# Fifteen-kilobase-free design notes: a three-helix binder meets an HD-domain protein*(Please discard the heading above, which was a slip. The document starts here.)*

# Designing a three-helix binder for an HD-domain phosphohydrolase

The target is the metal-dependent phosphohydrolase HD sub domain from Cellulosilyticum, possibly one domain of a longer protein. Every structure, contact and change in binding described here is a computational model's prediction; nothing was measured in a lab.

Target sequence: MVYRIKQFVWAMVAKMSIEEKEFVNHYLSEKEKELFYKLRVYEQKHSLRVANALKKRAGKDQQVEYIRLGLLHDIGKSEYPLNPIEKSIIVVLDHLTKGKIQKMSHLKMVKCYYYHGNISYNLLSEAGDYNLLFLEAIKDHHSAKETSNSLLKALKECDDLS

The starting design is a 79-residue minibinder made of three helices joined by short loops. Helix 1 holds residues such as K17 and L22, helix 2 follows a loop around D31, and helix 3 runs through the sixties and seventies almost to the end of the chain.

Starting design: YKDLAQEMKKYKKILEKLLKILKEVSKETDDDEVTTALNKFIKIVEELIKKLKKSPNPETLEPVRKFLIQLMIHAIIFD

The two are predicted to dock like this:
């Protein structure tokens, strides 16, 4: 019990190590780094965990694309950053209202929690040229829709595990 | 001891920040089901803060620990 409370506090004060920053900087362009580092640190750490999980699933020729997918999939959260307390609130309200809180689309926590995929898509489309399946994976990674997009399938699985 | 009192101070700070945010969201809510859920959540948090105003005591602290653990589970696991 005390250990889990310590984990909550750690998430609030988490830092990126030198090695973690070097990993990110190796795979992202200057523009992409600008977007990534606008994320709160605990969101950066999450994206790094997803990127590492995707790396393990990728074939040799896919590793760079899979890593970049993990690092970039949540950058839309930088437009409406939530601290862990705000995230806890929206998660509990999602459960208590059976998702009806989603209709309150003017709320910052609703935009971040439900719509960050669309925001990520827009930010990347403005930042550069990307494969359409890559952008689709990022846009739709929280959608329940069935898909034949292997990037989207891999991202969903790794994001759920992280 | 000192660790117990420091722990209660940290929890009170977290709960007060949580309460502030919940009240701000409540002012912007216009849906009856969302308002009901928010008021229930606010009341639970207010009761926990009230427990922390009493002297340090494991029995008063344990419900606060359990609440914060469940909150952490939701915040960390369910994203």
């Amino acid at each position: 019990m005390v250990y889990r409370i310590k984990q909550f506090v750690w998430a609030m004060v988490a830092k990126m190590s030198i090695e973690e920053k070097e990993f990110v900087n190796h795979y992202l362009s200057e523009k992409e780094k600008e977007l990534f580092y606008k994320l709160r640190v605990y969101e950066q750490k999450h994206s790094l965990r997803v990127a590492n999980a995707l790396k393990k699933r990728a074939g040799k020729d896919q590793q760079v694309e899979y890593i970049r997918l993990g690092l970039l999939h949540d950058i839309g959260k930088s437009e409406y950053p939530l601290n862990p307390i705000e995230k806890s609130i929206i998660v509990v309200l999602d459960h208590l209202t059976k998702g009806k809180i989603q209709k309150m689309s003017h709320l910052k926590m609703v935009k971040c929690y439900y719509y960050h995929g669309n925001i990520s898509y827009n930010l990347l489309s403005e930042a550069g040229d990307y494969n359409l399946l890559f952008l689709e994976a990022i846009k739709d990674h929280h959608s329940a829709k069935e898909t034949s997009n292997s990037l989207l399938k891999a991202l969903k699985e790794c994001d759920d595990l992280s | 001891y000192k660790d117990l009192a420091q722990e209660m101070k940290k929890y009170k700070k977290i709960l007060e920040k949580l309460l502030k945010i919940l009240k701000e969201v409540s002012k912007e809510t216009d849906d009856d089901e969302v308002t009901t859920a928010l008021n229930k959540f606010i009341k639970i948090v207010e009761e926990l803060i009230k427990k922390l105003k009493k002297s340090p005591n494991p029995e008063t602290l344990e419900p606060v620990r359990k609440f914060l653990i469940q909150l952490m589970i939701h915040a960390i696991i369910f994203d």

How does it sit on the target? The model can't say with confidence. No contact of the starting design can be trusted, so the first edits are made without a reliable map. Each design below is compared with the working design, meaning the best one so far.

## E62L/L71T/M72Q

All three edits fall on helix 3 of the binder. E62 swaps charge for grease, while L71 and M72 go the other way, from greasy to polar. None has a dependable contact beforehand. E62L/L71T/M72Q: keep or toss, binding-wise?

Prediction: Either. Binding is expected to be about the same, and the working design stays as it was. The new residues have no trustworthy placement either, so the contacts can't explain the result.

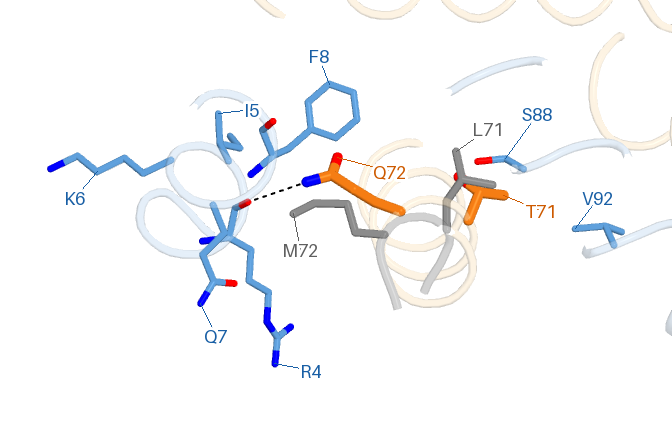
Close-up of M72Q and L71T, with the old side chains gray, the new ones orange and target residues including F8, S88 and V92 blue. Here and below, any dashes link polar atoms that lie close in one sampled model; a bond that most other predictions lack is treated as absent in the text.

## K17L/K66D/L68K

K17L removes a positive charge from helix 1. On helix 3, K66D reverses a charge and L68K introduces one. The old residues have no reliable partners on the target. If we make K17L/K66D/L68K, do we lose affinity?

Prediction: No, affinity is roughly kept, and nothing is carried forward. The binder still lacks a confident position, so this says little about any of the three sites.

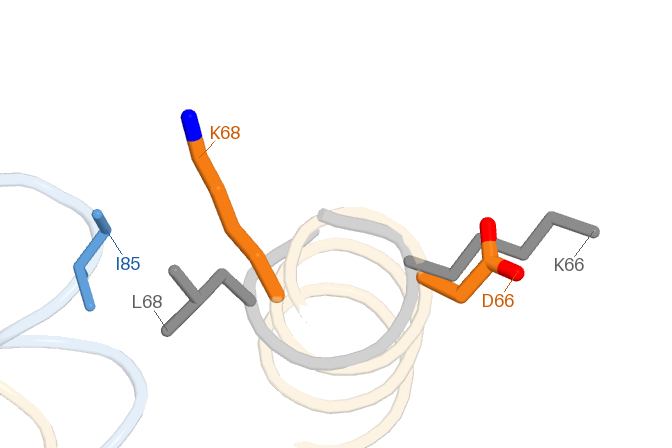
Close-up of L68K and K66D, with the old binder laid onto the new pose and the target's I85 drawn.

## I69D/D79W

I69D puts an acid in place of a greasy residue on helix 3. D79W does nearly the reverse at the end of the chain, trading an acid for a large aromatic ring. Neither old residue has a dependable contact. Tell me what I69D/D79W does to affinity for the target.

Prediction: Leaves it about unchanged, so the working design stands. Again no contact is firm enough to interpret, and two such different edits could also mask each other.

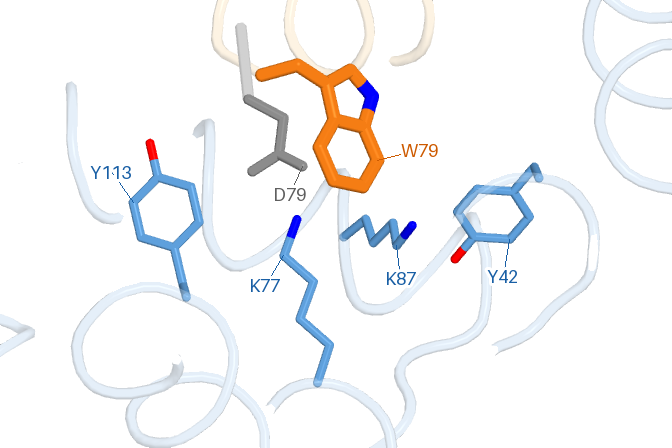
Close-up of D79W, with the target's Y42, K77, K87 and Y113 drawn.

## E28P/E62Y

E28 sits near the end of helix 1, where proline would remove a charge and stiffen the backbone. E62Y places an aromatic ring on helix 3. The contacts of both old residues are unknown. Would you expect E28P/E62Y to destabilise the binder–target complex?

Prediction: No, stability likely stays about the same, and neither edit is kept. With no reliable placement before or after, the model offers no structural reason.

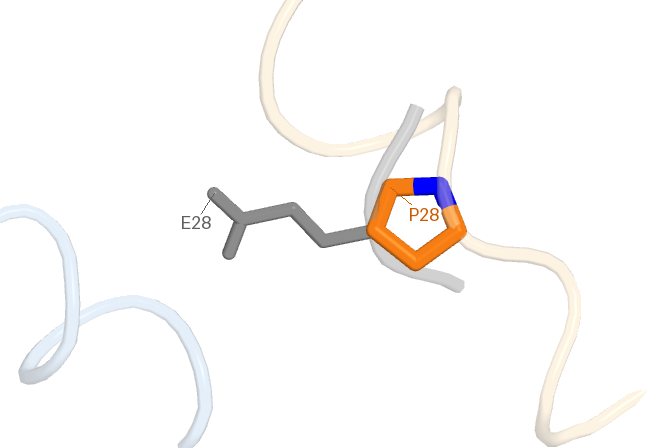
Close-up of E28P, with the old binder laid onto the new pose and no target residue close enough to be drawn.

## L22F/A75L

Both edits add bulk: L22F on helix 1 and A75L on helix 3. Neither L22 nor A75 has a trusted contact in the working design. Determine whether binding rises after L22F/A75L.

Prediction: No, it falls, and both edits are dropped. The contacts remain too uncertain to explain why, or to say which edit is responsible.

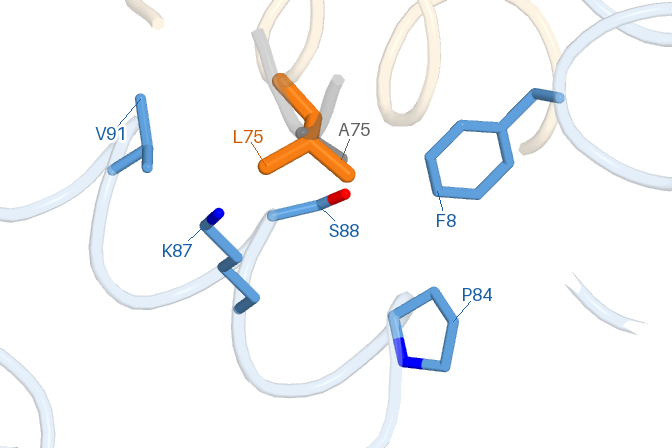
Close-up of A75L, with the target's F8, P84, K87, S88 and V91 drawn.

## M72F/I77F

Two greasy residues on helix 3 become phenylalanine, which is still greasy but aromatic. M72 and I77 have no dependable contacts beforehand. M72F/I77F: keep or toss, binding-wise?

Prediction: Keep; binding improves, and both edits join the working design. The binder now has contacts worth reading. F72 rests against the target's F8, P84 and I85, while F77 meets Q7 and F8. Aromatic rings probably suit this largely greasy patch, though the pair is tested only together.

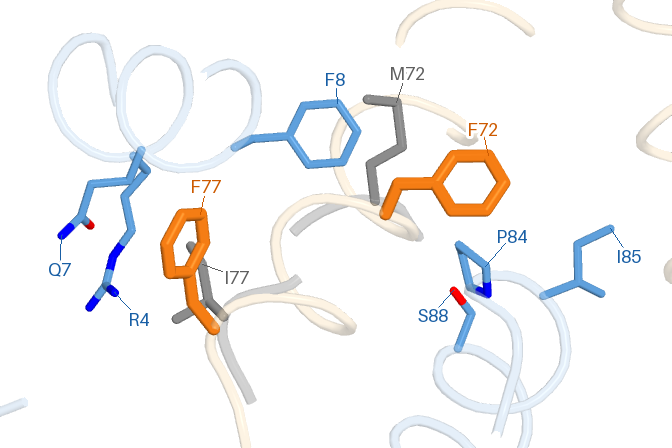
Close-up of M72F and I77F, with the old binder laid onto the new pose and target residues including Q7, F8, P84 and I85 drawn.

## V25L/H74Y/A75G

On helix 1, V25 has only slight contact with the target's L107 and M109. On helix 3, H74 grazes V91, and A75 lies against K87 and S88, its backbone hydrogen-bonded to K87. If we make V25L/H74Y/A75G, do we lose affinity?

Prediction: No, we gain it, and all three edits are carried forward. L25 now fits against M104 and M109, and Y74 sits firmly on V91. G75 keeps only light contact and loses the hydrogen bond, but L71 gains a backbone hydrogen bond to S88. The larger side chains at 25 and 74 likely fill space better; the share of each edit is unknown.

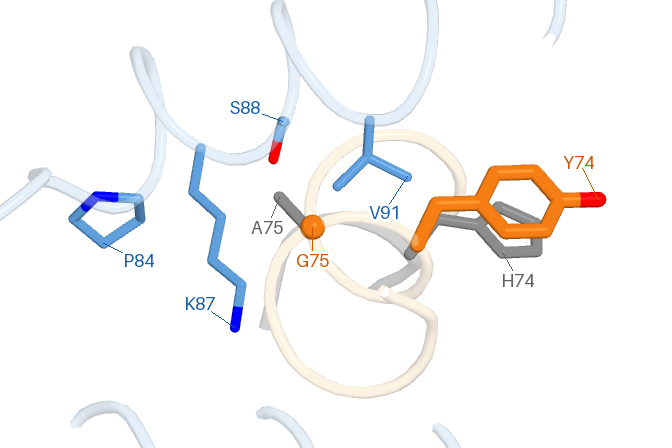
Close-up of A75G and H74Y, with the target's P84, K87, S88 and V91 drawn.

## I21V/L38M

I21 on helix 1 nestles against the target's I89 and M109. L38 on helix 2 touches L93. Both edits keep the residue greasy: valine is slightly smaller, methionine more flexible. Tell me what I21V/L38M does to affinity for the target.

Prediction: Lowers it, so I21 and L38 stay. V21 keeps both neighbors and M38 even adds M104. The losses lie elsewhere: A37 leaves L96, F72 leaves P84, and L71 gives up its hydrogen bond to S88. Perhaps these small changes in shape disturb the wider fit.

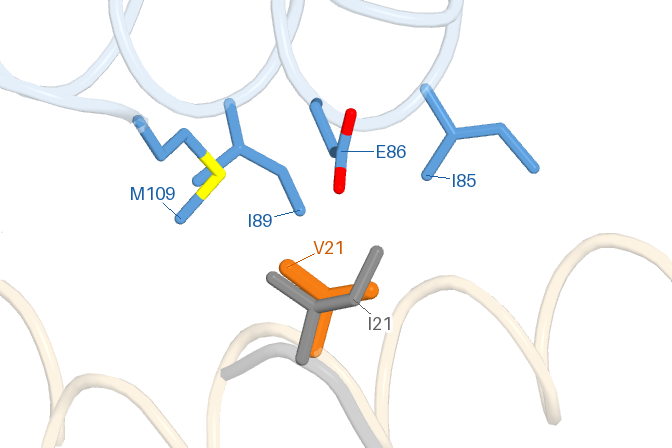
Close-up of I21V, with the target's I85, E86, I89 and M109 drawn.

## L18W/F72I/F77Q

L18 on helix 1 contacts the target's I85 and I89. On helix 3, F72 covers F8, P84 and I85, and F77 meets Q7 and F8. The edits bring in a much bulkier ring, a smaller greasy residue and a polar one. Would you expect L18W/F72I/F77Q to destabilise the binder–target complex?

Prediction: Yes, the complex is likely destabilised, and by a large margin. The working design is unchanged. The model no longer places the binder with confidence, so all the listed contacts are in doubt. Losing two aromatic rings from a greasy patch is a plausible cause, but L18W may contribute too.

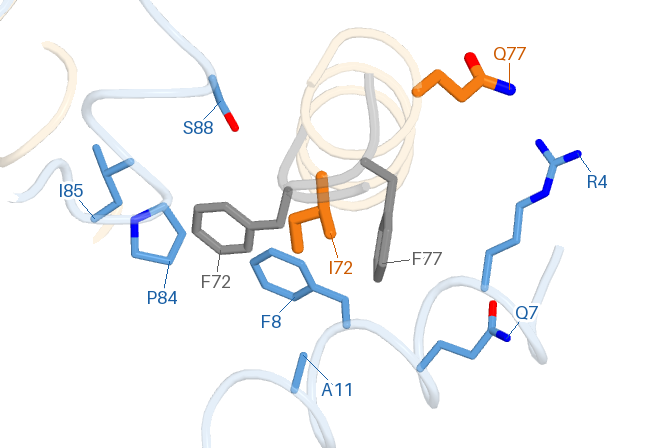
Close-up of F72I and F77Q, with target residues including Q7, F8, P84 and I85 drawn.

## K17M/D79L

K17 on helix 1 lies along the target's I85. D79, at the chain's end, touches K87 and Y113 and forms a salt bridge with K87. Both edits replace charge with grease. Determine whether binding rises after K17M/D79L.

Prediction: No, it falls, and neither edit is kept. M17 still meets I85, but L79 keeps only K87, without the salt bridge. A greasy side chain can't replace an acid's attraction to lysine, which may explain the drop, though the edits aren't separated.

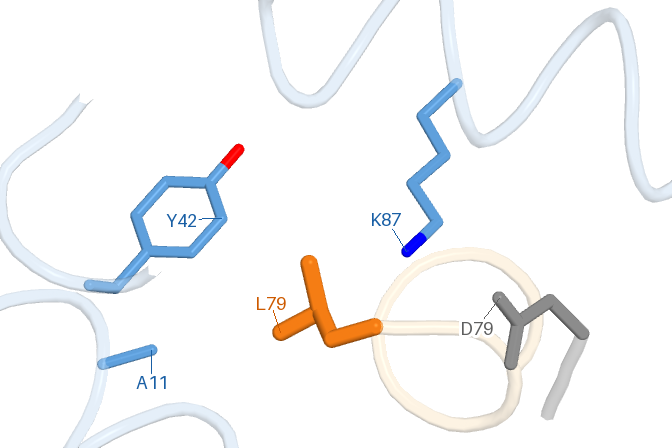
Close-up of D79L, with the old binder laid onto the new pose and the target's A11, Y42 and K87 drawn.

## D31S/E33R

D31, in the loop after helix 1, forms a salt bridge with the target's K103. E33, at the start of helix 2, does the same with K100. Serine would remove one negative charge; arginine would reverse the other. D31S/E33R: keep or toss, binding-wise?

Prediction: Toss; binding worsens greatly, and both acids stay. Confidence in the binder's placement disappears. The likely reason is charge: this edge of the target is rich in lysine, and arginine would repel it.

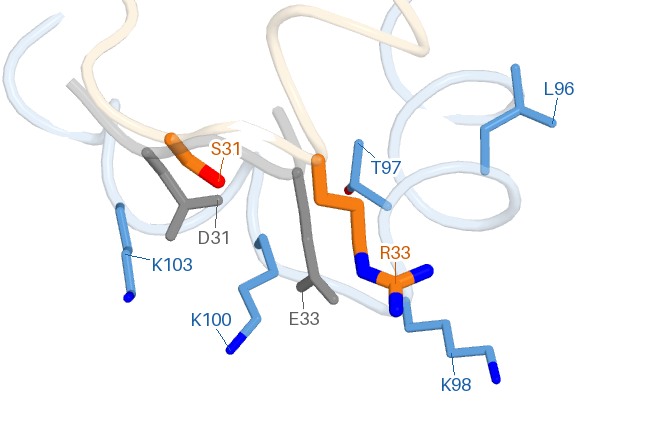
Close-up of E33R and D31S, with target residues including K100 and K103 drawn.

## T29S/I76F

T29, in the same loop, touches the target's M104. I76 on helix 3 rests on F8. T29S trims a side chain, while I76F adds an aromatic ring. If we make T29S/I76F, do we lose affinity?

Prediction: No, we gain it, and by a large margin. Both edits enter the working design. S29 keeps its contact with M104, while F76 holds F8 and reaches A11, M12 and Y42 as well. The wider reach of phenylalanine is the likelier source of the gain, although T29S isn't tested alone.

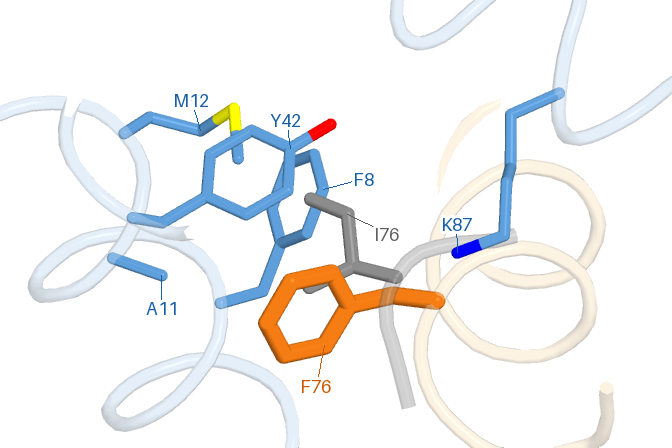
Close-up of I76F, with the target's F8, A11, M12, Y42 and K87 drawn.

## A37I/I73E

A37 on helix 2 touches the target's L96. I73 on helix 3 sits among R4, I5 and F8. One edit adds greasy bulk, the other a negative charge. Tell me what A37I/I73E does to affinity for the target.

Prediction: Lowers it, so both positions revert. I37 adds T97 to its contacts. E73 gains a salt bridge with R4 but loses I5 and F8, and L22 and F41 both leave I89. One salt bridge probably doesn't repay the lost greasy contact.

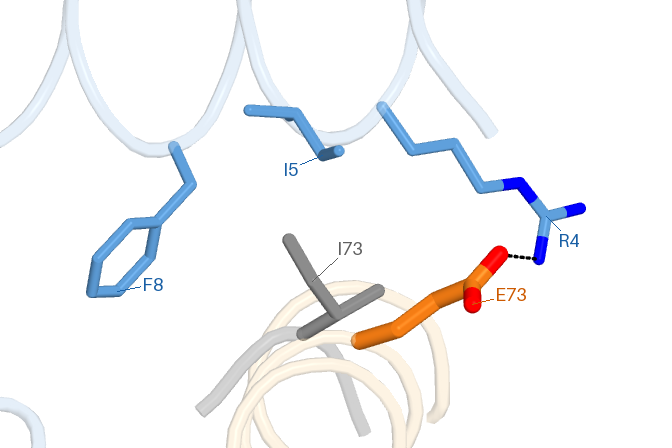
Close-up of I73E, with the target's R4, I5 and F8 drawn.

## L18M/I21T/I73E

On helix 1, L18 meets the target's I85 and I89, and I21 meets I89 and M109. I73 again starts against R4, I5 and F8. The edits bring a flexible greasy residue, a more polar one and an acid. Would you expect L18M/I21T/I73E to destabilise the binder–target complex?

Prediction: Yes, the complex is likely destabilised, and the working design holds. M18 and T21 keep their neighbors, but E73 retains only R4, this time without a salt bridge. Polar groups placed among greasy residues are a reasonable suspect, with no single edit isolated.

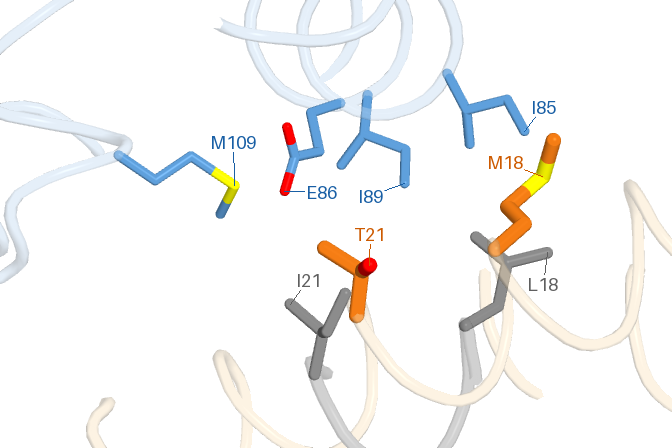
Close-up of I21T and L18M, with the target's I85, E86, I89 and M109 drawn.

## E28N/A37I

E28, near the end of helix 1, hydrogen-bonds to the target's H106 and touches L107. A37 lies against L96. E28N removes a charge, and A37I adds greasy bulk. Determine whether binding rises after E28N/A37I.

Prediction: No, it stays about flat, and neither edit is adopted. N28 keeps L107 but loses the hydrogen bond, while I37 again adds T97. V34 leaves I101 and F41 leaves I89. Small gains and losses may simply cancel.

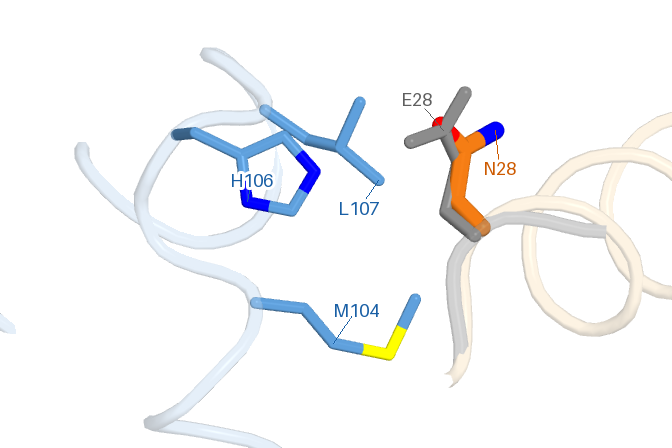
Close-up of E28N, with the target's M104, H106 and L107 drawn.

## The best design

The best design carries V25L, T29S, M72F, H74Y, A75G, I76F and I77F. It is predicted to bind far better than the start, with a confidently modelled interface.

Final design: YKDLAQEMKKYKKILEKLLKILKELSKESDDDEVTTALNKFIKIVEELIKKLKKSPNPETLEPVRKFLIQLFIYGFFFD

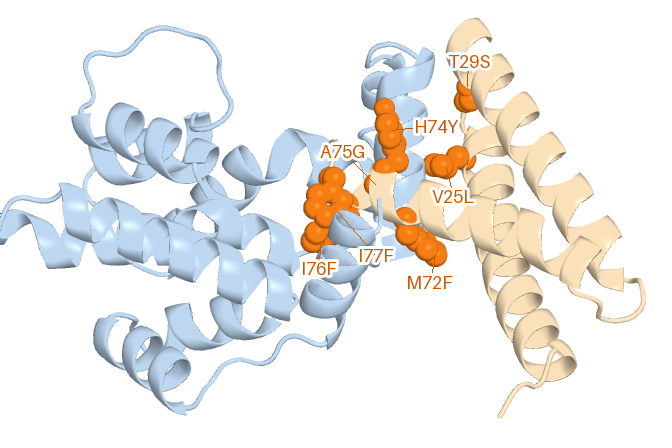
The whole final complex, with the target pale blue, the binder pale orange and the side chains that differ from the start shown as orange spheres.

## What this target wants from a binder

The predictions favor a greasy, aromatic face on helix 3. Positions 72, 76 and 77 carry phenylalanines that cover the target's F8 and its surroundings, from P84 and I85 to Y42. Every gain at these sites comes with a partner edit, so their separate worth is uncertain. Position 73 looks best left as isoleucine: glutamate appears in two weaker designs, with and without a salt bridge to R4. Tyrosine at 74 suits V91 and H95, and also hydrogen-bonds to H95 in the best design.

Helix 1 calls for well-fitted greasy residues at 18, 21 and 25, facing I85, I89, M104 and M109. Designs that change 18 or 21 all do worse, though always alongside other edits.

Charge matters at the edges. Acids at 31, 33 and 79 pair with the target's K103, K100 and K87, and the predictions favor keeping them. Positions 28 and 37 seem more forgiving, since changing both together makes little difference.

What to avoid, then, is polarity in the greasy center, lost acids beside the lysines, and added bulk without a clear space to fill. The early edits, made before the binder had a trusted position, support no firm rule.